An arginine stands on a helix of our target, a RidA family protein from Burkholderiales, with glutamates nearby and loops on either side. Across this site lies a 91-residue minibinder that touches it with two helices. Every structure and outcome we consider is computed, not measured.

Here is the target: MNQIERIPTPMPVPFSKAVRAGGFLFLSGQLAMNADASIVEGDITVQTRVVLERIAATLQELGSGMGDVVKTTVWLGNLDDFAAFNDEYRKHFTAGLPARSTVEAKLYRDAKVEIEVTAFAPGR

And here is the starting binder: SRTERLIAKYEAQLEVLNAERNPFVQEMQALEAQAQALDPDDKDDKKRIKELIAQIFKAENKLIAVIEKQNPVDRKLRRAEQRLERERRGQ

The two are predicted to dock like this:
């Protein structure tokens, strides 16, 4: 009954940009990546801003927005960045804070942050 | 009321910014469709896909710039809506 829509990425990777199902948008995790796949130079604040700006753009392209985000998963390269990450992160969720998990992990090309979001956008 | 007029003002501002934003959304979608139509295993198409990815990032940066203009207006609208709700409860 409910359809699954897989929104592709032009990047040569084995995953979708997003999947729409059940009134939700599931976005793949985002890094602060340049077009050539290198990581944006900068500290946790810079990389968090780039990631969240890119997420906002993707949601907008898909007819949604940051106010529709209900869940985030955050991977930090170093938990010492937790406070500085939170300071930048909160600026991007002005319509309300989503549920969140935050863990430490070694990330692709030593990125400082990766963020995955789920948005509720039931088409109304 | 004054609060209702503020809400209408912010909604009108967002409508203008949505019109500024929409061409960049459409540009991204068109570029992505072009990339999707190509064969990632073909040598010439791989080169074209890399060029399209660079163009998609440029369009995304333009979209982000408009979203940055929308954010403060959205904040003002949300505050005005909360104020109106409080005013209606106080009556």
């Amino acid at each position: 009954m409910n359809q699954i829509e897989r929104i592709p990425t032009p990047m040569p990777v084995p995953f979708s940009k997003a999947v729409r199902a059940g009134g939700f948008l599931f976005l793949s995790g985002q890094l602060a990546m340049n077009a050539d796949a290198s990581i944006v130079e900068g500290d946790i604040t810079v990389q968090t801003r780039v990631v969240l700006e890119r997420i906002a753009a993707t949601l907008q392209e898909l007819g949604s927005g940051m106010g529709d985000v209900v869940k985030t998963t955050v991977w930090l390269g170093n938990l010492d960045d937790f406070a500085a990450f939170n300071d930048e992160y909160r600026k991007h969720f002005t319509a309300g804070l989503p549920a969140r998990s935050t863990v430490e992990a070694k990330l692709y090309r030593d990125a400082k942050v990766e963020i995955e979001v789920t948005a509720f956008a039931p088409g109304r | 009321s004054r609060t209702e007029r503020l809400i209408a003002k912010y909604e009108a501002q967002l409508e203008v910014l949505n019109a500024e934003r929409n061409p960049f959304v459409q540009e991204m979608q068109a570029l992505e469709a072009q990339a999707q139509a190509l064969d990632p295993d073909d040598k010439d198409d791989k080169k074209r896909i890399k060029e399209l990815i660079a163009q998609i990032f440029k369009a995304e940066n333009k979209l982000i710039a408009v979203i940055e203009k929308q954010n403060p207006v959205d904040r003002k609208l949300r505050r005005a809506e909360q104020r109106l709700e409080r005013e209606r409860r106080g009556q």

That arginine is target R54. From helix 2, binder E60 forms a salt bridge with it, while F57 and I64 rest against it. Helix 1 runs past target Q60, E61, K17 and P8.

We begin with Q36I in helix 1 and I56L in helix 2. In silico, the pair should not alter affinity. Isoleucine 36 extends the glutamine's contact with target P8 to T9 and P10, while position 56 still only grazes P10. Packing lost elsewhere may offset the gain. We keep the starting design.

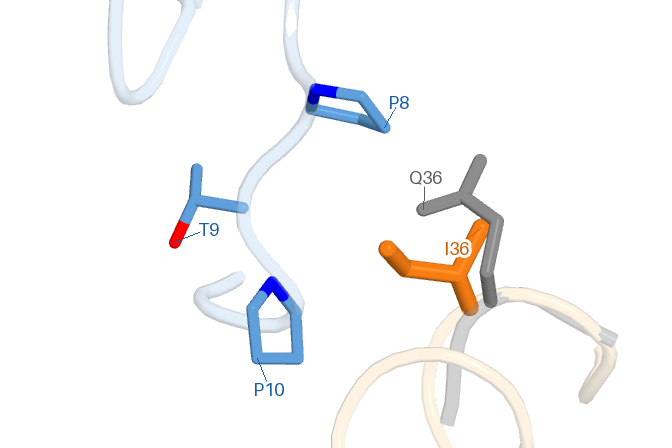
Q36I beside target P8, T9 and P10, with the old side chain gray, the new one orange and target residues blue. The close-ups each come from a single predicted structure, whose polar contacts are dashed; the text goes by what most predictions agree on, which may be fewer bonds.

Next come I53V, E60W and R75L, all in helix 2. With these, the binder is predicted to hold the target far less firmly. Tryptophan still lies against target R54 and A57 but cannot make the salt bridge, valine loses target A35, and leucine keeps T94. The missing charge pair is a plausible cause, though it is not isolated.

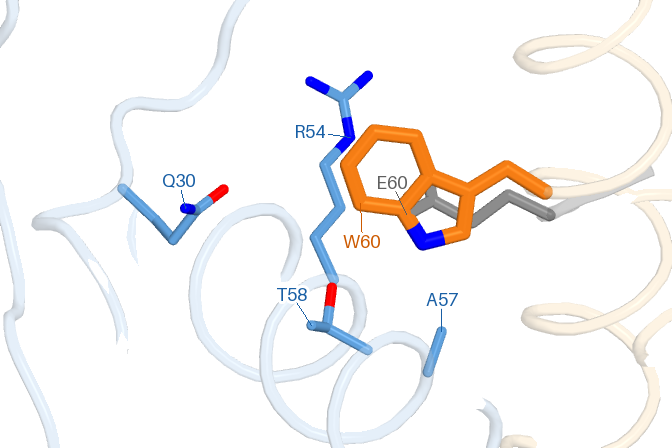
E60W among target Q30, R54, A57 and T58.

If we apply R21A to helix 1, binding is expected to go up. The arginine hydrogen-bonds to target Q60, whereas alanine hardly reaches it, so contacts alone do not explain the gain. Perhaps holding a long polar side chain there costs more than the bond returns. This becomes the best design so far.

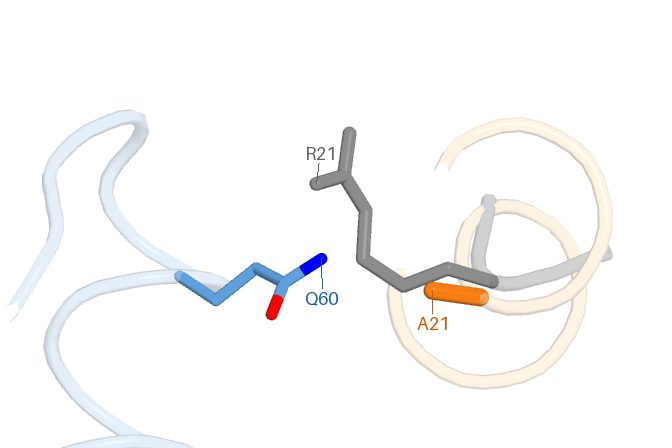
R21A opposite target Q60.

On that design we try Q36L in helix 1 and R78Y in helix 2. In silico, they should raise affinity. Leucine touches target P10 as well as P8, a nonpolar match for proline rings. Tyrosine gives up the arginine's hydrogen bond to the target T94 backbone and settles on A95, while binder R75 gains a bond to the target K91 backbone. Either change could be responsible, and both carry forward.

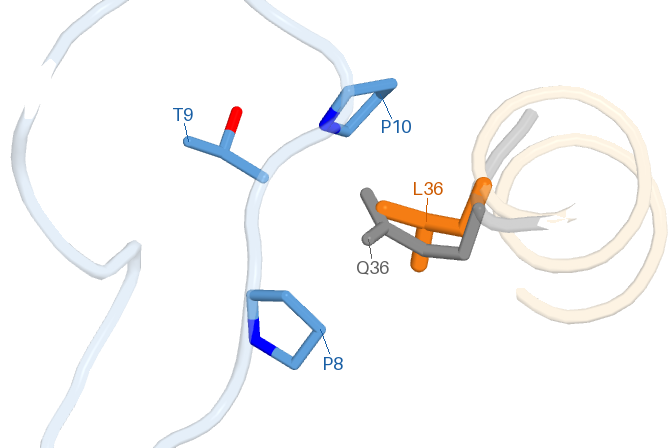
Q36L beside target P8, T9 and P10.

With A35G in helix 1 and I56L in helix 2, the modelled binder holds on about as firmly. Glycine largely gives up alanine's contact with target P10, and leucine 56 makes no lasting contact. Binder E32 and L36 pick up contacts on that loop, perhaps compensating. Neither change is kept.

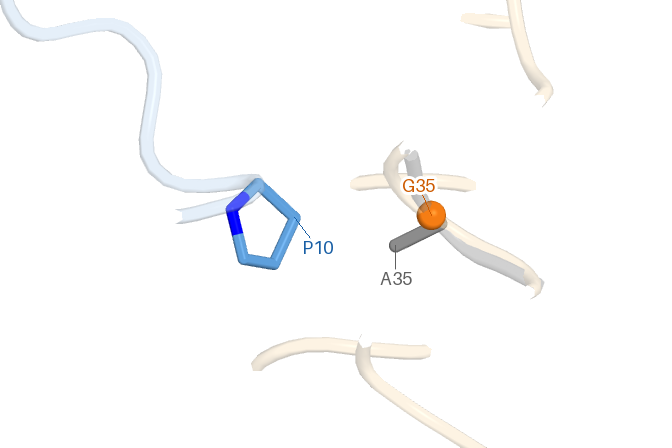
A35G next to target P10.

If we make V25N in helix 1 and I64D in helix 2, predicted binding falls steeply. The original side chains rest on target E61 and E53, respectively. The variant cannot be placed reliably, so its contacts are unknown. We can only infer a cost from losing nonpolar surface and putting aspartate near a glutamate.

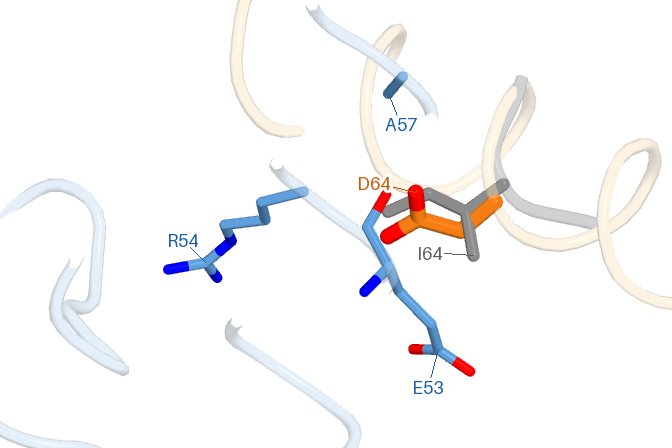
I64D, laid onto the earlier design's pose, with target E53, R54 and A57.

Now take Q29K in helix 1. By computation, it should leave affinity much the same. Glutamine's hydrogen bond to the target E61 backbone disappears, but lysine still leans on that residue. The bond seems replaceable, though we stay with glutamine.

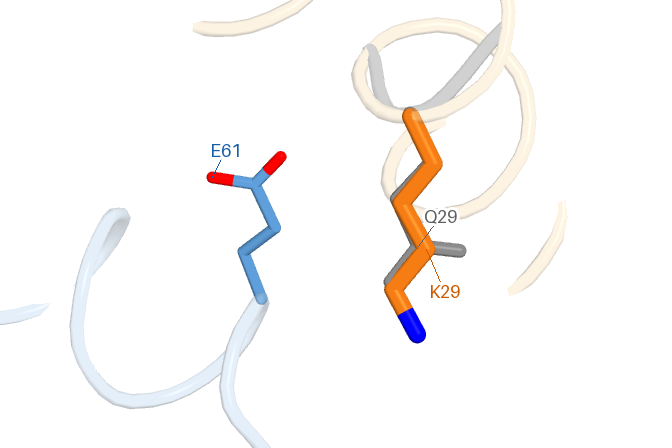
Q29K beside target E61.

With A21Q in helix 1, the binder is predicted to grip less firmly. Glutamine restores a hydrogen bond to target Q60, while binder N71 loses contact with target T94. Both longer residues that bond to Q60 now trail alanine, which suggests that a small side chain suits this spot. Alanine stays.

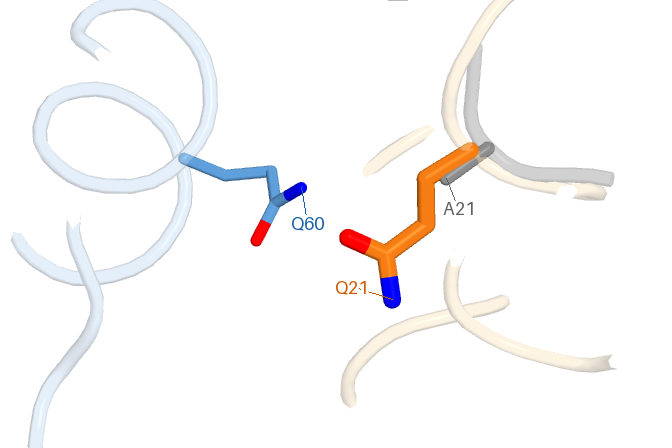
A21Q opposite target Q60.

If V25I goes into helix 1, binding is expected to stay flat. The larger side chain reaches target Q60 in addition to E61, and binder Q70 gains a hydrogen bond to Q60. Again, more contact with that glutamine brings no evident benefit, and we keep valine.

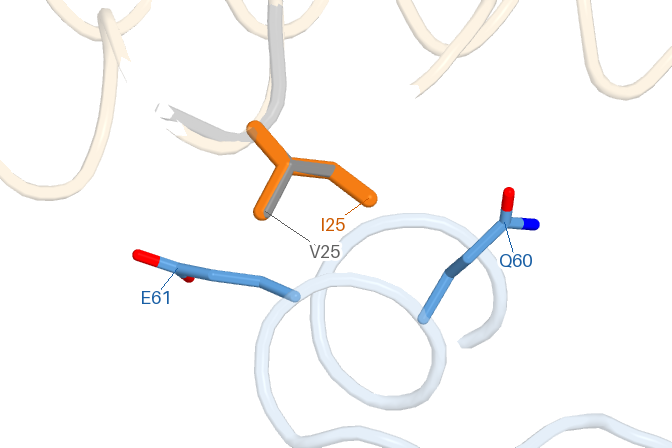
V25I with target Q60 and E61.

This round tests I53V alone, in helix 2. In silico, it should not shift affinity. Valine covers target P10 and M11 as isoleucine does, hinting that the second round's drop owes more to its other changes. We retain isoleucine.

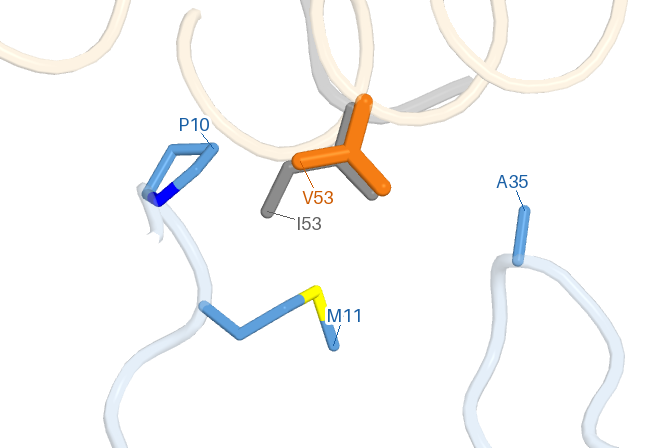
I53V near target P10, M11 and A35.

With A35V in helix 1 and E68H in helix 2, the predicted hold is about as firm as before. Valine keeps alanine's contact with target P10, and histidine replaces a like-charge encounter with target E53 by a hydrogen bond. But binder L36 and I53 lose P10, possibly cancelling a benefit. We adopt neither change.

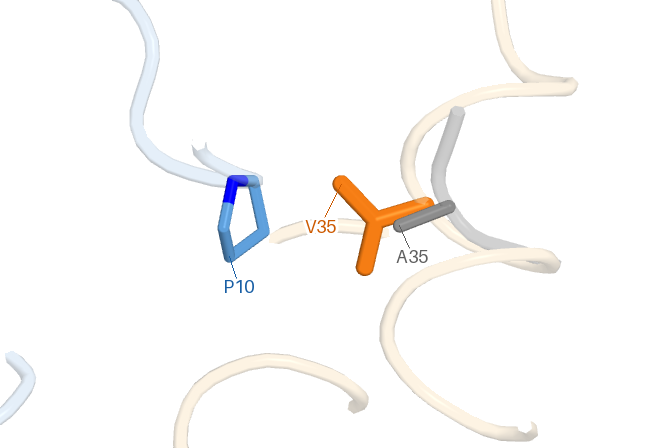
A35V next to target P10.

If we apply E32S in helix 1 and I67S in helix 2, computed binding drops sharply. Binder E32 loses its salt bridge to target K17, and I67 its seat on target A56 and A57. The short serines only brush the surface, and either loss could be the costly one.

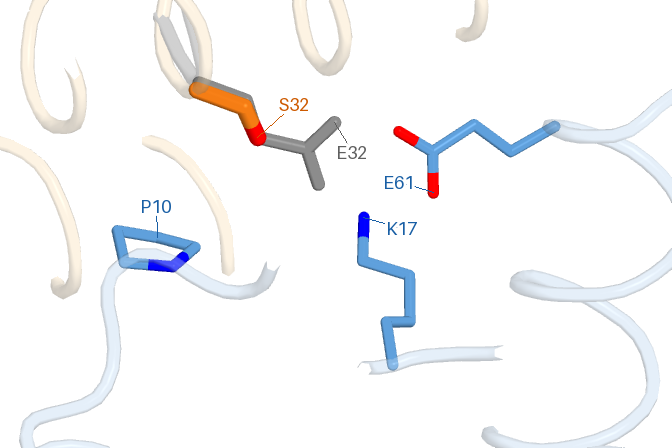
E32S among target P10, K17 and E61.

Next we combine I53F, F57E and R75V in helix 2. In silico, they should greatly lower affinity. Beforehand, I53 meets target P10 and M11, F57 meets target N34, A35 and R54, and R75 meets target K91 and T94. Afterwards there is no trustworthy arrangement to inspect. Crowding at 53 or a buried charge at 57 might be to blame.

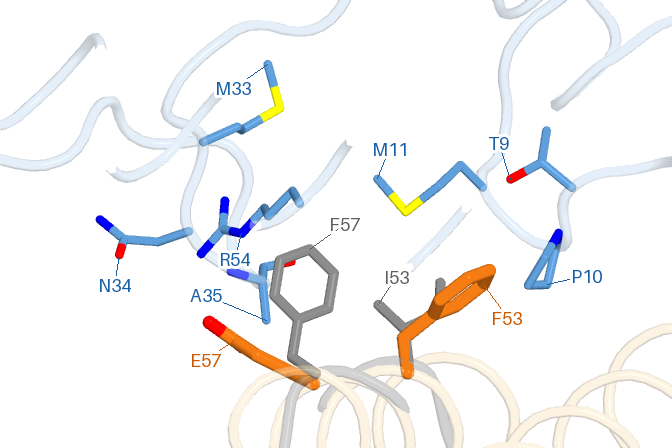
F57E and I53F, laid onto the earlier design's pose, near target P10, M11, N34, A35 and R54.

With I56Y and E60W in helix 2, the modelled grip is far weaker. Where isoleucine skims target P10, tyrosine hydrogen-bonds to target E61. Tryptophan again removes the salt bridge to target R54, and binder F57 loses target N34. Both variants containing E60W fare badly, which points toward that bridge without proving the case.

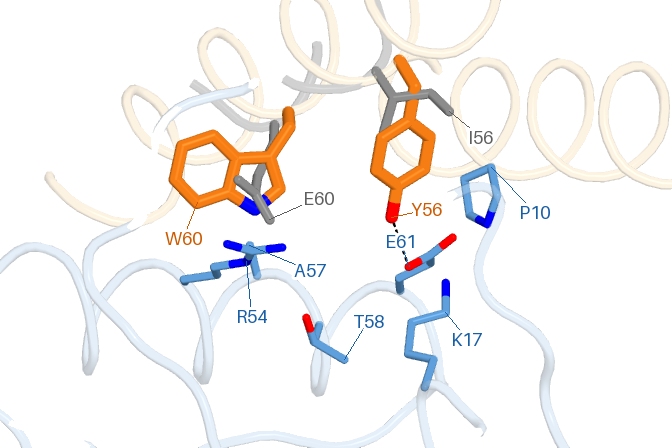
E60W and I56Y near target P10, R54, A57 and E61.

If we put A54S into helix 2, binding should stay level in the prediction. Alanine and serine alike scarcely reach target A35, so the added hydroxyl probably has little to act on. The best design so far stands.

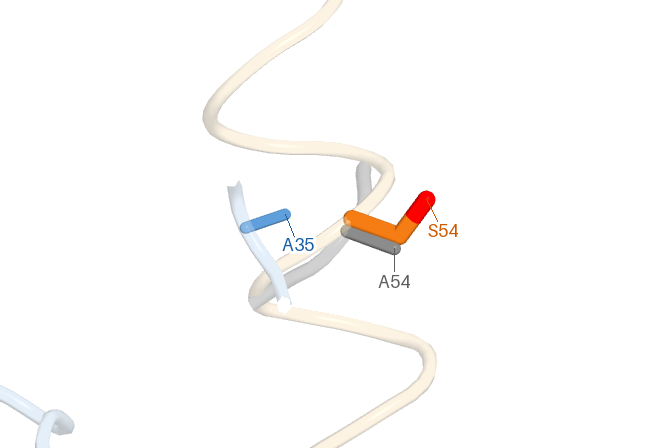
A54S near target A35.

Now consider L36G in helix 1 with F57M and D74P in helix 2. By computation, these should lower affinity a great deal. Glycine abandons target P8 and P10, methionine keeps target N34 and A35 but misses R54, and proline loses the aspartate's contact with target T94. Glycine and proline also tend to destabilize helices, so several causes are plausible.

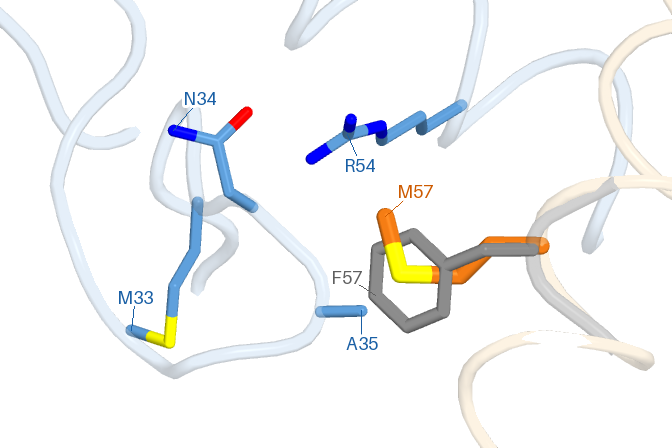
F57M among target M33, N34, A35 and R54.

With N71Y and R75G in helix 2, the binder is expected to hold about as firmly. Where asparagine rests on target T94, tyrosine hydrogen-bonds to target H92 and, through its backbone, to T94. Glycine forfeits the arginine's bond to the target K91 backbone. The trade may be even, and we leave it aside.

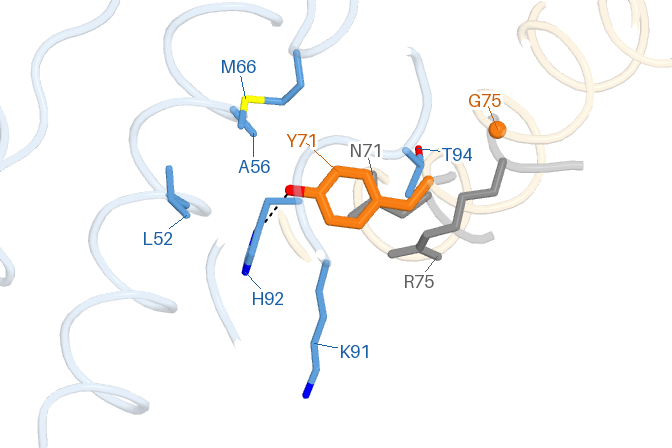
N71Y and R75G near target K91, H92 and T94.

If we apply N61D, E68R and R75G to helix 2, predicted binding goes up. Binder position 61 has no stable contact before or after. Arginine 68 turns a likely repulsion from target E53 into a salt bridge. Glycine 75 drops the bond to target K91 but bonds to T94 through its backbone, and binder N71 now hydrogen-bonds to both. The charge reversal is an attractive explanation, though no variant isolates it. We keep all three.

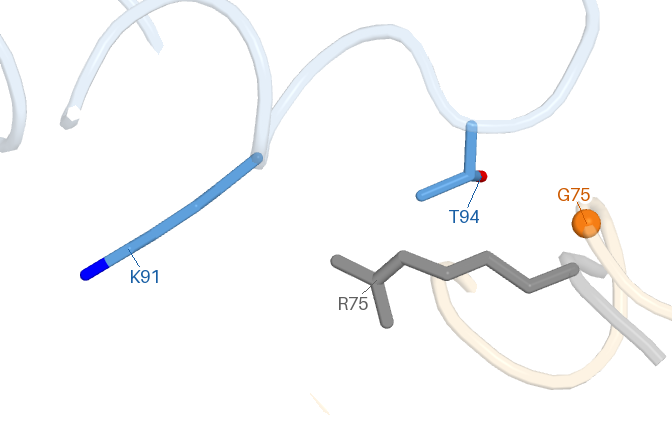
R75G beside target K91 and T94.

Our overall best therefore carries R21A, Q36L, N61D, E68R, R75G and R78Y. Its interface is confidently modelled, and it is predicted to bind far better than the start.

Here is its sequence: SRTERLIAKYEAQLEVLNAEANPFVQEMQALEAQALALDPDDKDDKKRIKELIAQIFKAEDKLIAVIRKQNPVDGKLYRAEQRLERERRGQ

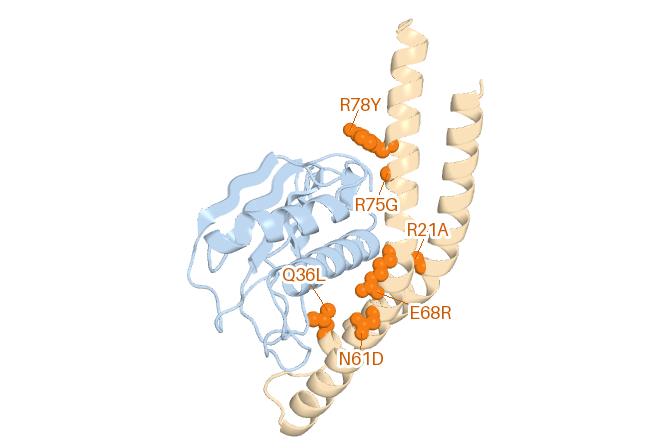
The whole final complex, with the target pale blue, the binder pale orange and side chains that differ from the start as orange spheres.

So what does this target want? The predictions favor a nonpolar core, with binder F57 against target N34, A35 and R54, and I64 and I67 along the target's helix. Around it they favor complementary charges: binder E60 for target R54, E32 for K17, and R68 for E53. At the loops, they favor binder L36 on the prolines, isoleucine or valine at 53, and Y78 on target A95. Most of these preferences come from grouped changes, while the one for a small alanine at binder position 21 is tested alone.

They argue against chasing hydrogen bonds to target Q60 with long side chains, and against combinations that break salt bridges, make the core polar, or pair lost packing with a proline in the helix.